Editing a minibinder against MraZ

The surface that this binder covers on MraZ, a transcriptional regulator from Candidatus Nealsonbacteria, is made mostly of strands and loops, with exposed backbone edges, hydrophobic patches and scattered lysines. The 67-residue binder pairs its own strands with those edges and lays a helix against one loop. Every structure and outcome here is computed rather than measured, with effects judged by comparing predicted interfaces.

Target sequence: MRGALGKKTVITTGLENCLVIYPLKEWQKLTQKLENLPSGQVDARGLARIMLSGAVDAGLDKLGRILIPDYLKNYAFLKKNVAILGLSNRIEVWDERRWREYKEKTEKEIGDMASRLQQLGF

Starting binder: SMYVPILKPEVITDGDGNEWVSVVKRDENGNIIMQQDVPKEEYLEELEKAEEEDGKEDYAKTVFEAQ

Predicted structure:
Amino acid sequence: MRGALGKKTVITTGLENCLVIYPLKEWQKLTQKLENLPSGQVDARGLARIMLSGAVDAGLDKLGRILIPDYLKNYAFLKKNVAILGLSNRIEVWDERRWREYKEKTEKEIGDMASRLQQLGF
Amino acid sequence: SMYVPILKPEVITDGDGNEWVSVVKRDENGNIIMQQDVPKEEYLEELEKAEEEDGKEDYAKTVFEAQ
Repeated sequence: MRGALGKKTVITTGLENCLVIYPLKEWQKLTQKLENLPSGQVDARGLARIMLSGAVDAGLDKLGRILIPDYLKNYAFLKKNVAILGLSNRIEVWDERRWREYKEKTEKEIGDMASRLQQLGF
Repeated sequence: SMYVPILKPEVITDGDGNEWVSVVKRDENGNIIMQQDVPKEEYLEELEKAEEEDGKEDYAKTVFEAQ
């Protein structure tokens, strides 16, 4: 079974009750940046501790699936339908309904800002 | 626990004519974030096993993938 695991990944909790999956090399880059935070950046260092302490190793099976433990499933409120976001350095896993609601809210906020700028002649 | 399908399969052929299944996740620009290549025969064997065991583990369906 050792050779059956694919690329090593790290999964941790995201800020909006989502899960975040990093390829191992991207995780290593992130941890180096977090270790280099100035000591006077108290809020940023606190966030870094939470991210680092909550991370667990995860492996892809040959089908490209990850087995999510119950505590992470519950943290993200995952049901049968999920949303998978591919970002430049990470993958986010959301409950599908919660992602749809978050996206609609965020798009409305952007649209309102664009309308205000247009009204001001920008 | 719950299985979540993160990567999507693509069939590829190498320069020697061997068939592989590449499971891939791409970002919004099409760049590969994560990839794993599996010989096609091994992928199909694992798929058959997973279909036989689906009733024993909870699993999610991917409904939305951001490209």

Each design is made from the running best, initially the starting binder, and compared with it. Edited residues always belong to the binder, and the residues they touch belong to the target.

What do E42->W and E46->Y do to binding? In the binder's helix, E42 forms a salt bridge with target K62, and E46 lies against K62 and L63. They greatly impair predicted binding. W42 finds no steady contact, and Y46 keeps only L63. Removing both negative charges beside a lysine is a likely cause.

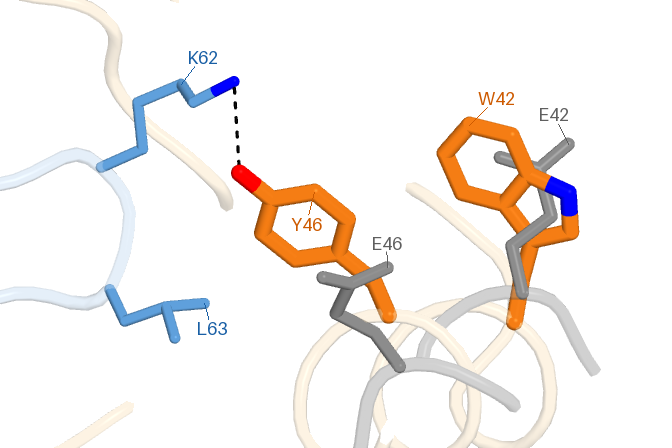
E42->W and E46->Y near target K62 and L63, with the old binder laid onto the new pose, old side chains gray, new ones orange and target residues blue. Here and below, any dashes link polar atoms that lie close in one sampled model; the text follows the consensus of the predictions, so the two can differ.

L47->E and E65->A: keep or toss? Helix residue L47 rests on target L63, while loop residue E65 only grazes I84. Toss; predicted binding worsens. A65 gains a backbone hydrogen bond with I84, but E47 hardly reaches L63. A carboxylate is probably a poor partner for that leucine.

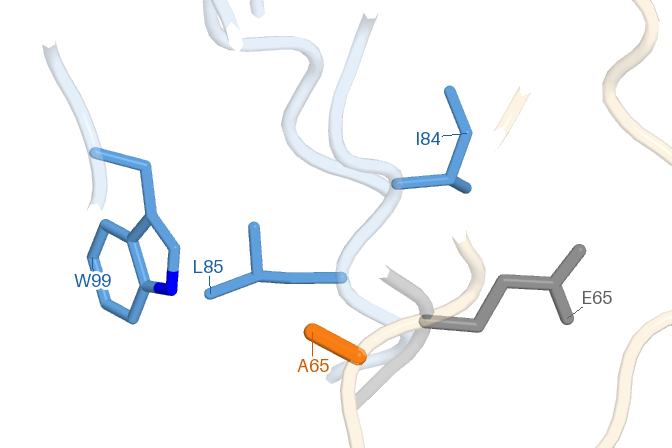
E65->A with target I84, L85 and W99.

Should L7->I with M34->V count as a gain in binding? Loop residue L7 contacts target L60 and G64, bonding to the G64 backbone, and strand residue M34 reaches T9, P23, L60 and I91. No, the pair loses heavily in predicted binding. Both replacements make only glancing contact, and the bond from position 7 disappears. Side chains that branch next to the backbone may lack the reach needed here.

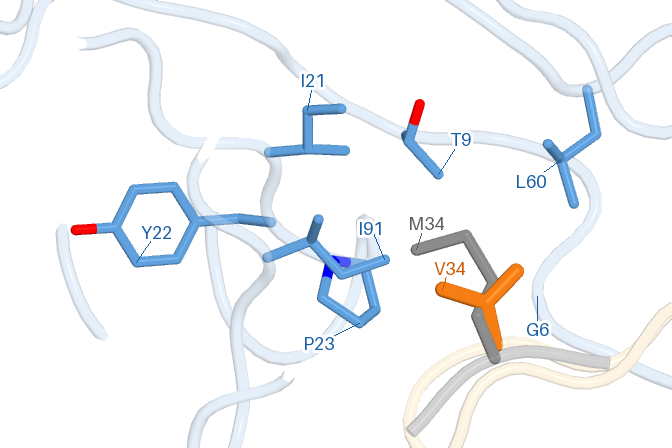
M34->V with target residues including T9, P23, L60 and I91.

How does a design with S1->L, K25->Q, V38->L and F64->Y stack up? S1 touches target L67 and D70; K25 bonds to the I84 backbone and contacts G86 and I91; V38 meets K62; F64 lies on A83 and W99. It is predicted to be roughly level and is not kept. L1 adds P69 and Y64 hydrogen-bonds to K103, while Q25 retains only I91. Gains and losses may cancel.

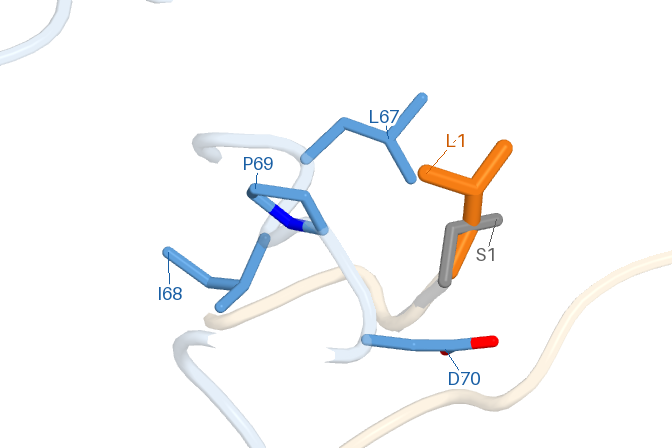
S1->L with target L67, I68, P69 and D70.

How would you describe the impact of V4->F and R26->V? In the binder's first strand, V4 pairs with the backbone of target I66 and touches I68; R26 just brushes G86. Strongly negative, by prediction. The binder can no longer be placed with confidence, so no new contacts can be read. A phenyl ring may be too bulky at the strand pairing, though R26->V could also contribute.

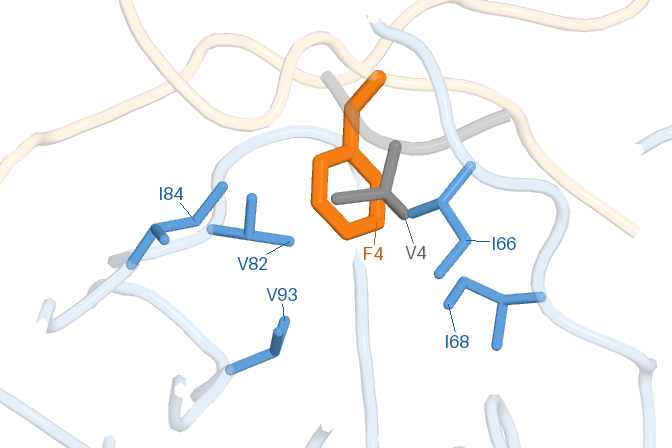
V4->F with target I66, I68, V82, I84 and V93.

Do E46->K and E57->L leave binding intact? E46 sits against target K62 and L63, and loop residue E57 has no lasting partner. No, predicted binding falls sharply. K46 comes away from the target, and L57 only skims L67. Repulsion from K62 is plausible, and both designs that remove the charge of E46 fare badly.

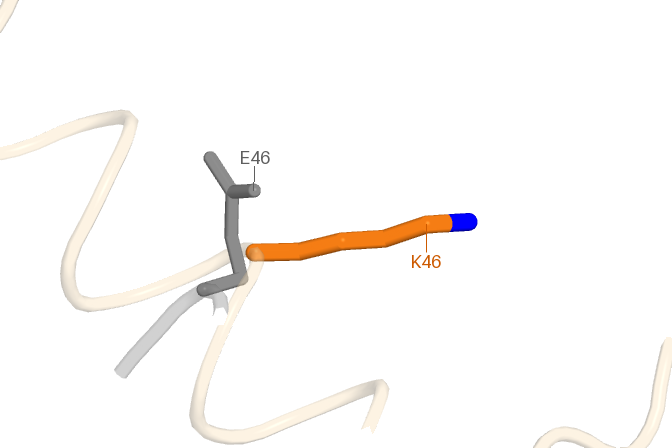
E46->K, with the old binder laid onto the new pose and no target residue near enough to draw.

What do K61->Y and F64->K do to binding? Both sit in the binder's last strand, where K61 pairs with target K80 and V82, and F64 pairs with I84 and covers A83 and W99. They leave predicted binding about unchanged and are dropped. Y61 adds contact with K80, while K64 gives up the ring's packing and approaches the like charge of K103. The backbone bonds all survive, which may explain the tolerance.

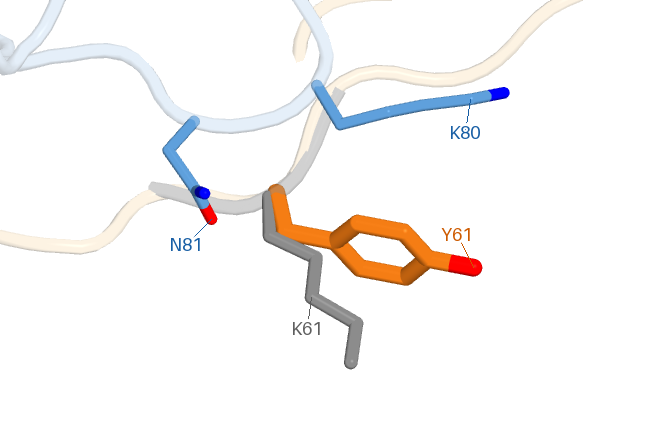
K61->Y with target K80 and N81.

R26->S, I33->F, L47->R and E57->L: keep or toss? Strand residue I33 nestles against target G86, L87, R90 and I91, and L47 against L63; R26 and E57 touch little or nothing. Toss; modelled binding worsens. F33 keeps only R90 and I91, and R47 nearly loses L63. Poorer hydrophobic packing at either site could be responsible.

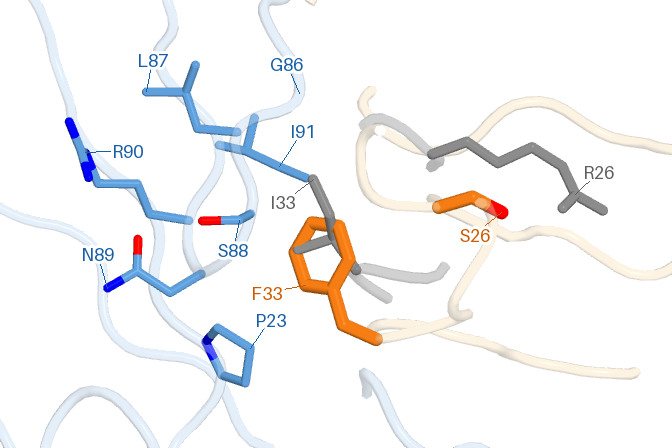
I33->F and R26->S with target P23 and the stretch from G86 to I91.

Is the design with R26->E, E42->Q, A50->F and K61->R a gain in binding? E42 holds the salt bridge to target K62 and K61 pairs with K80 and V82, while R26 grazes G86 and helix residue A50 grazes L63 and R65. No, it loses predicted binding. F50 now packs against L63 and R65, and R61 against K80, but Q42 touches K62 without a charge. The lost salt bridge may outweigh the added packing.

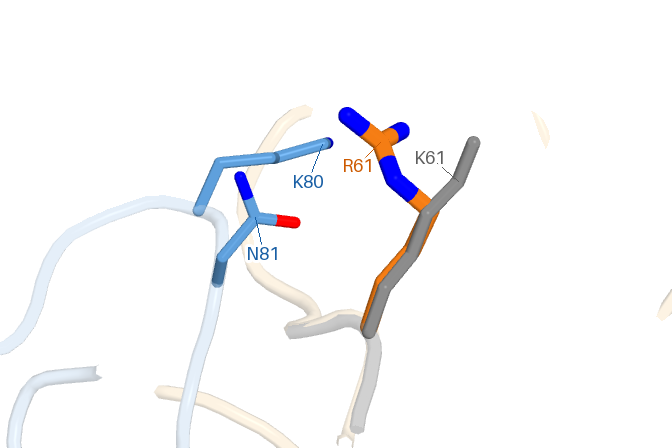
K61->R with target K80 and N81.

How do Y3->W and K25->V stack up against the running best? In the first strand, Y3 lies on target R65 and L67; K25 bonds to the I84 backbone and contacts G86 and I91. They are predicted to come out ahead, and both are carried forward. W3 extends to D61 and I66 as well, while V25 keeps only I91. The broader indole ring probably covers the strand better, although neither edit is tested alone.

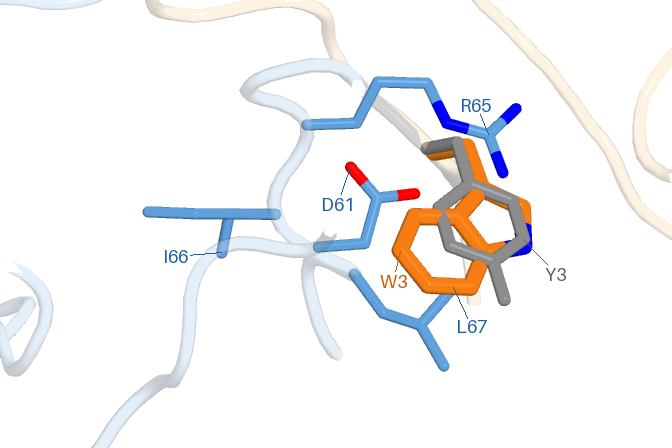
Y3->W with target D61, R65, I66 and L67.

What is the impact of V11->K and F64->Y? Strand residue V11 has no steady target contact, and F64 now rests on target I84. Positive, by prediction, so both join the running best. K11 also stays clear of the target, and Y64 still rests on I84. Binder Y59 gains a backbone bond to target K80, but the edited residues' own contacts do not explain the improvement.

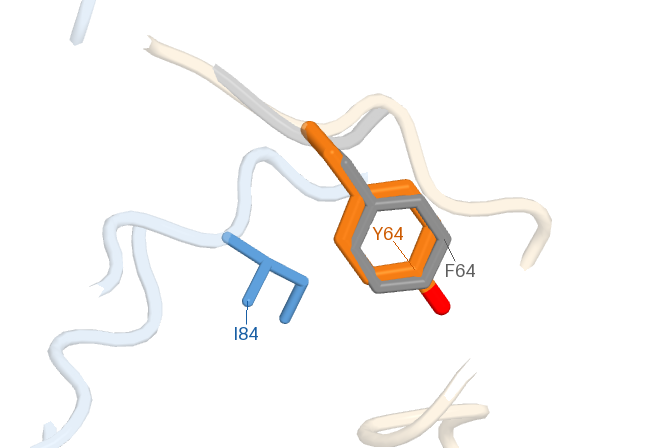
F64->Y with target I84.

Do D16->N and V23->L leave binding intact? Loop residue D16 is away from the interface, and strand residue V23 touches target G64. Yes, predicted binding is essentially untouched, and the running best stays. L23 trades G64 for L63, while binder I33 loses P23 and I91. Contact seems to be redistributed rather than added.

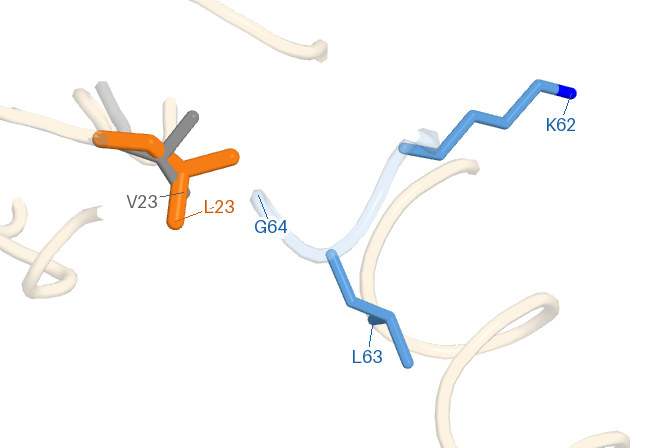
V23->L with target K62, L63 and G64.

What do I33->W and A60->K do to binding? I33 now fits against target P23, G86, L87 and I91, and loop residue A60 against V82. They severely impair predicted binding. W33 makes new contacts along the L87 to R90 stretch, but binder D27 loses L87 and S88, M34 loses I91, and K60 leaves V82. The large ring may displace its neighbors, and the lysine may cost something too.

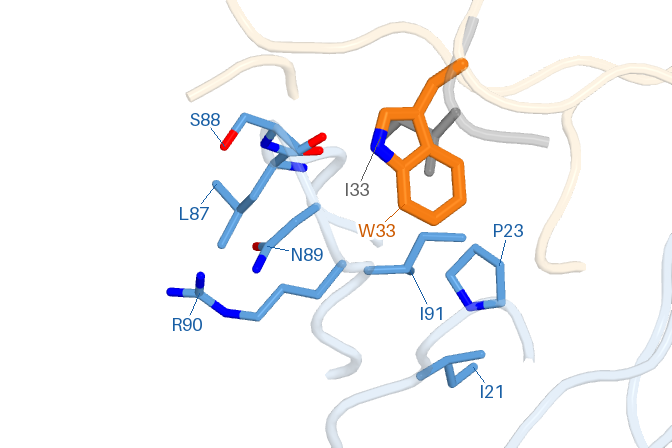
I33->W with target I21, P23 and the stretch from L87 to I91.

I6->L and A60->S: keep or toss? Loop residue I6 bonds to the backbone of target G64 and sits among I21, I66 and I91; A60 touches V82. Either, as predicted binding is about the same, and they are left out. L6 adds L60 and I84, while S60 loses V82 and nearby bonds to target K73 and K80 vanish. Fuller packing at one site may offset loosening at the other.

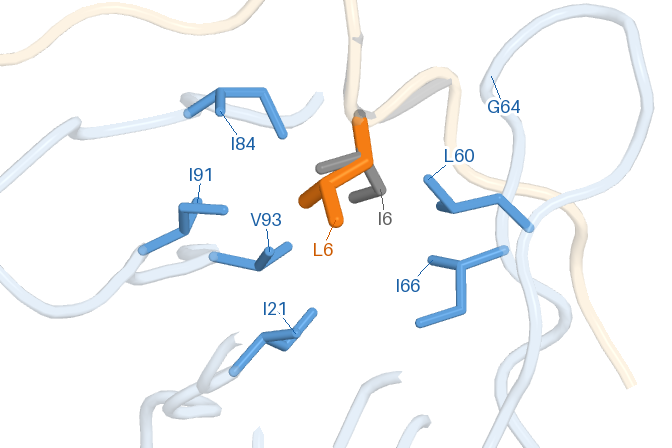
I6->L with target residues including I21, L60, I66, I84 and I91.

Do S1->F, W3->L, V23->Y and I33->N amount to a gain in binding? S1 touches target L67 and D70, W3 spans D61 and R65 to L67, V23 meets G64, and I33 covers the patch around L87 and I91. No, the predicted loss is large. F1 adds P69 and Y23 adds L63, but L3 keeps only R65 and L67, and N33 swaps its packing for hydrogen bonds to the target backbone. Less hydrophobic cover at positions 3 and 33 is a likely cause.

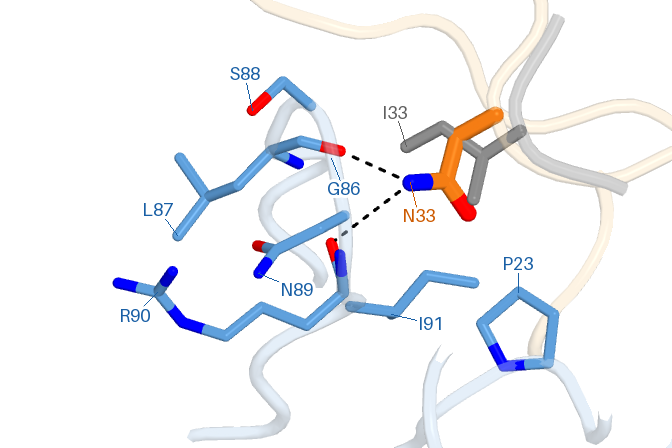
I33->N with target P23 and the stretch from G86 to I91.

How does the design with V4->A, V23->A, R26->N and Y64->S compare? V4 holds target I66 and I68, V23 touches G64, R26 brushes G86, and Y64 lies on I84. It is predicted to fall far behind. The binder shifts, and A4, A23 and S64 have no steady contacts. Shrinking several side chains at once probably removes the packing that seats it.

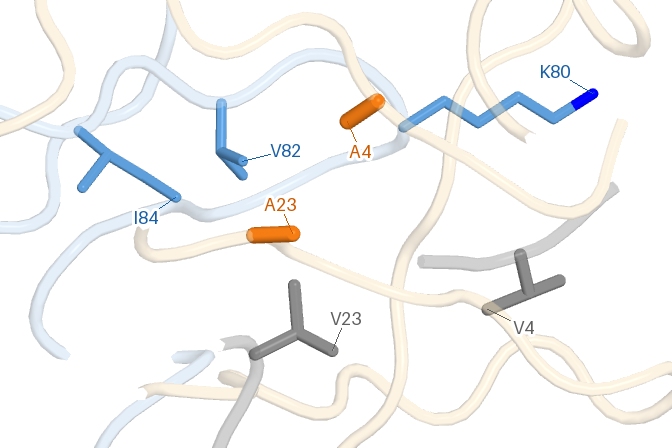
V4->A and V23->A, with the old binder laid onto the new pose and target K80, V82 and I84 drawn.

How would you describe the impact of V23->L, V24->I, D27->N and K40->Y? V23 touches target G64 and loop residue D27 touches L87 and S88, while V24 and K40 have no steady partners. Positive, by prediction, and all four are carried forward. L23 spans L63 and G64, N27 bonds to the S88 backbone, and binder E28 gains a backbone bond with G86. Since V23->L brought no gain alongside D16->N, a firmer hold on this target loop is a plausible reason, though no edit is isolated.

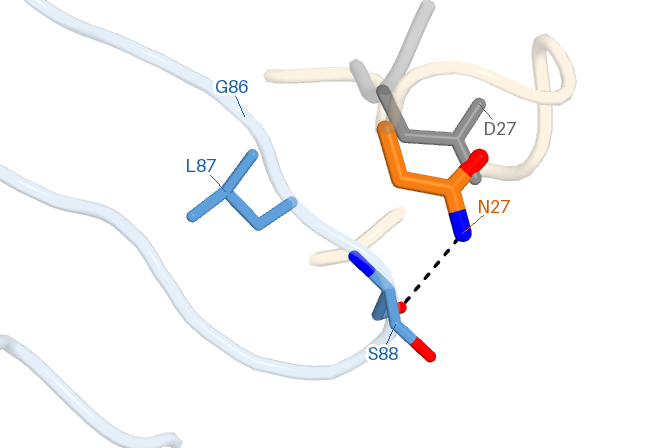
D27->N with target G86, L87 and S88.

Do I33->L and K61->S leave binding intact? I33 contacts target P23, G86, L87, R90 and I91, and K61 pairs with K80 and V82. Yes, predicted binding is essentially unchanged, and they are not adopted. S61 keeps the backbone bonds, which need no particular side chain. L33 touches only G86 and N89, so its contacts do not explain the tolerance, though it preserves size and hydrophobic character.

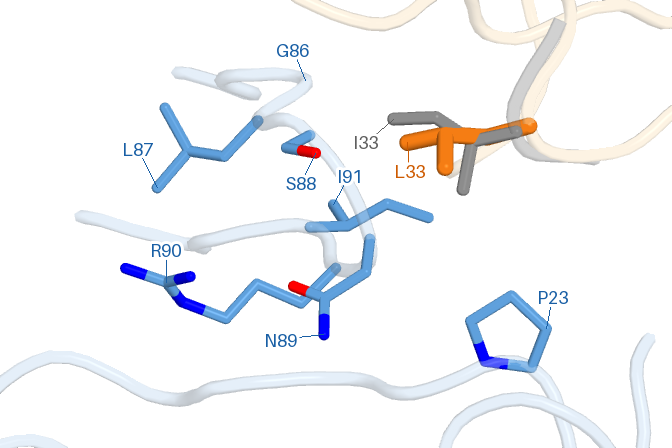
I33->L with target P23 and the stretch from G86 to I91.

The overall best carries Y3->W, V11->K, V23->L, V24->I, K25->V, D27->N, K40->Y and F64->Y. It is predicted to bind far better than the starting binder, with a confidently modelled interface.

Final binder: SMWVPILKPEKITDGDGNEWVSLIVRNENGNIIMQQDVPYEEYLEELEKAEEEDGKEDYAKTVYEAQ

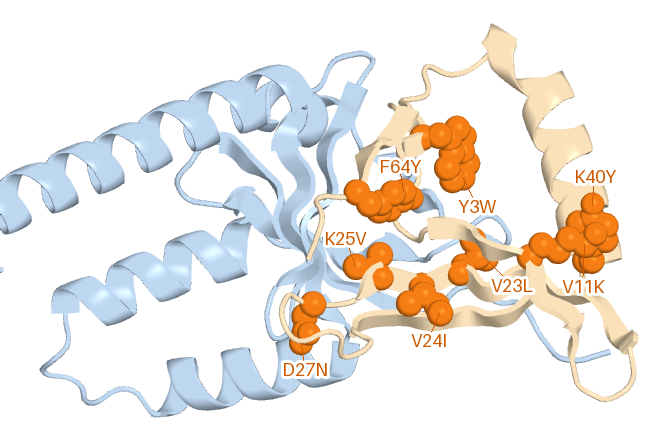
The final complex, with the target pale blue, the binder pale orange and side chains that differ from the start as orange spheres.

Against this target, the predictions favor backbone pairing along two edges: binder residues 2 to 7 with target G64 to I68, and binder residues 61 to 65 with target K80 to I84. On the binder, they favor a broad aromatic at 3, valine at 4, isoleucine or leucine at 6 and 33, leucine at 7 and methionine at 34. The best design also has leucine at 23, asparagine at 27 and tyrosine at 64, while position 61 accepts varied side chains. In the helix, the predictions favor glutamates at 42 and 46 beside target K62, and leucine at 47 against target L63.

They disfavor removing those glutamates, putting a charge at 47, making 4 much larger or smaller, shortening the reach of 7 and 34, and placing an aromatic or polar residue at 33. Because every design combines edits, each of these preferences remains an inference.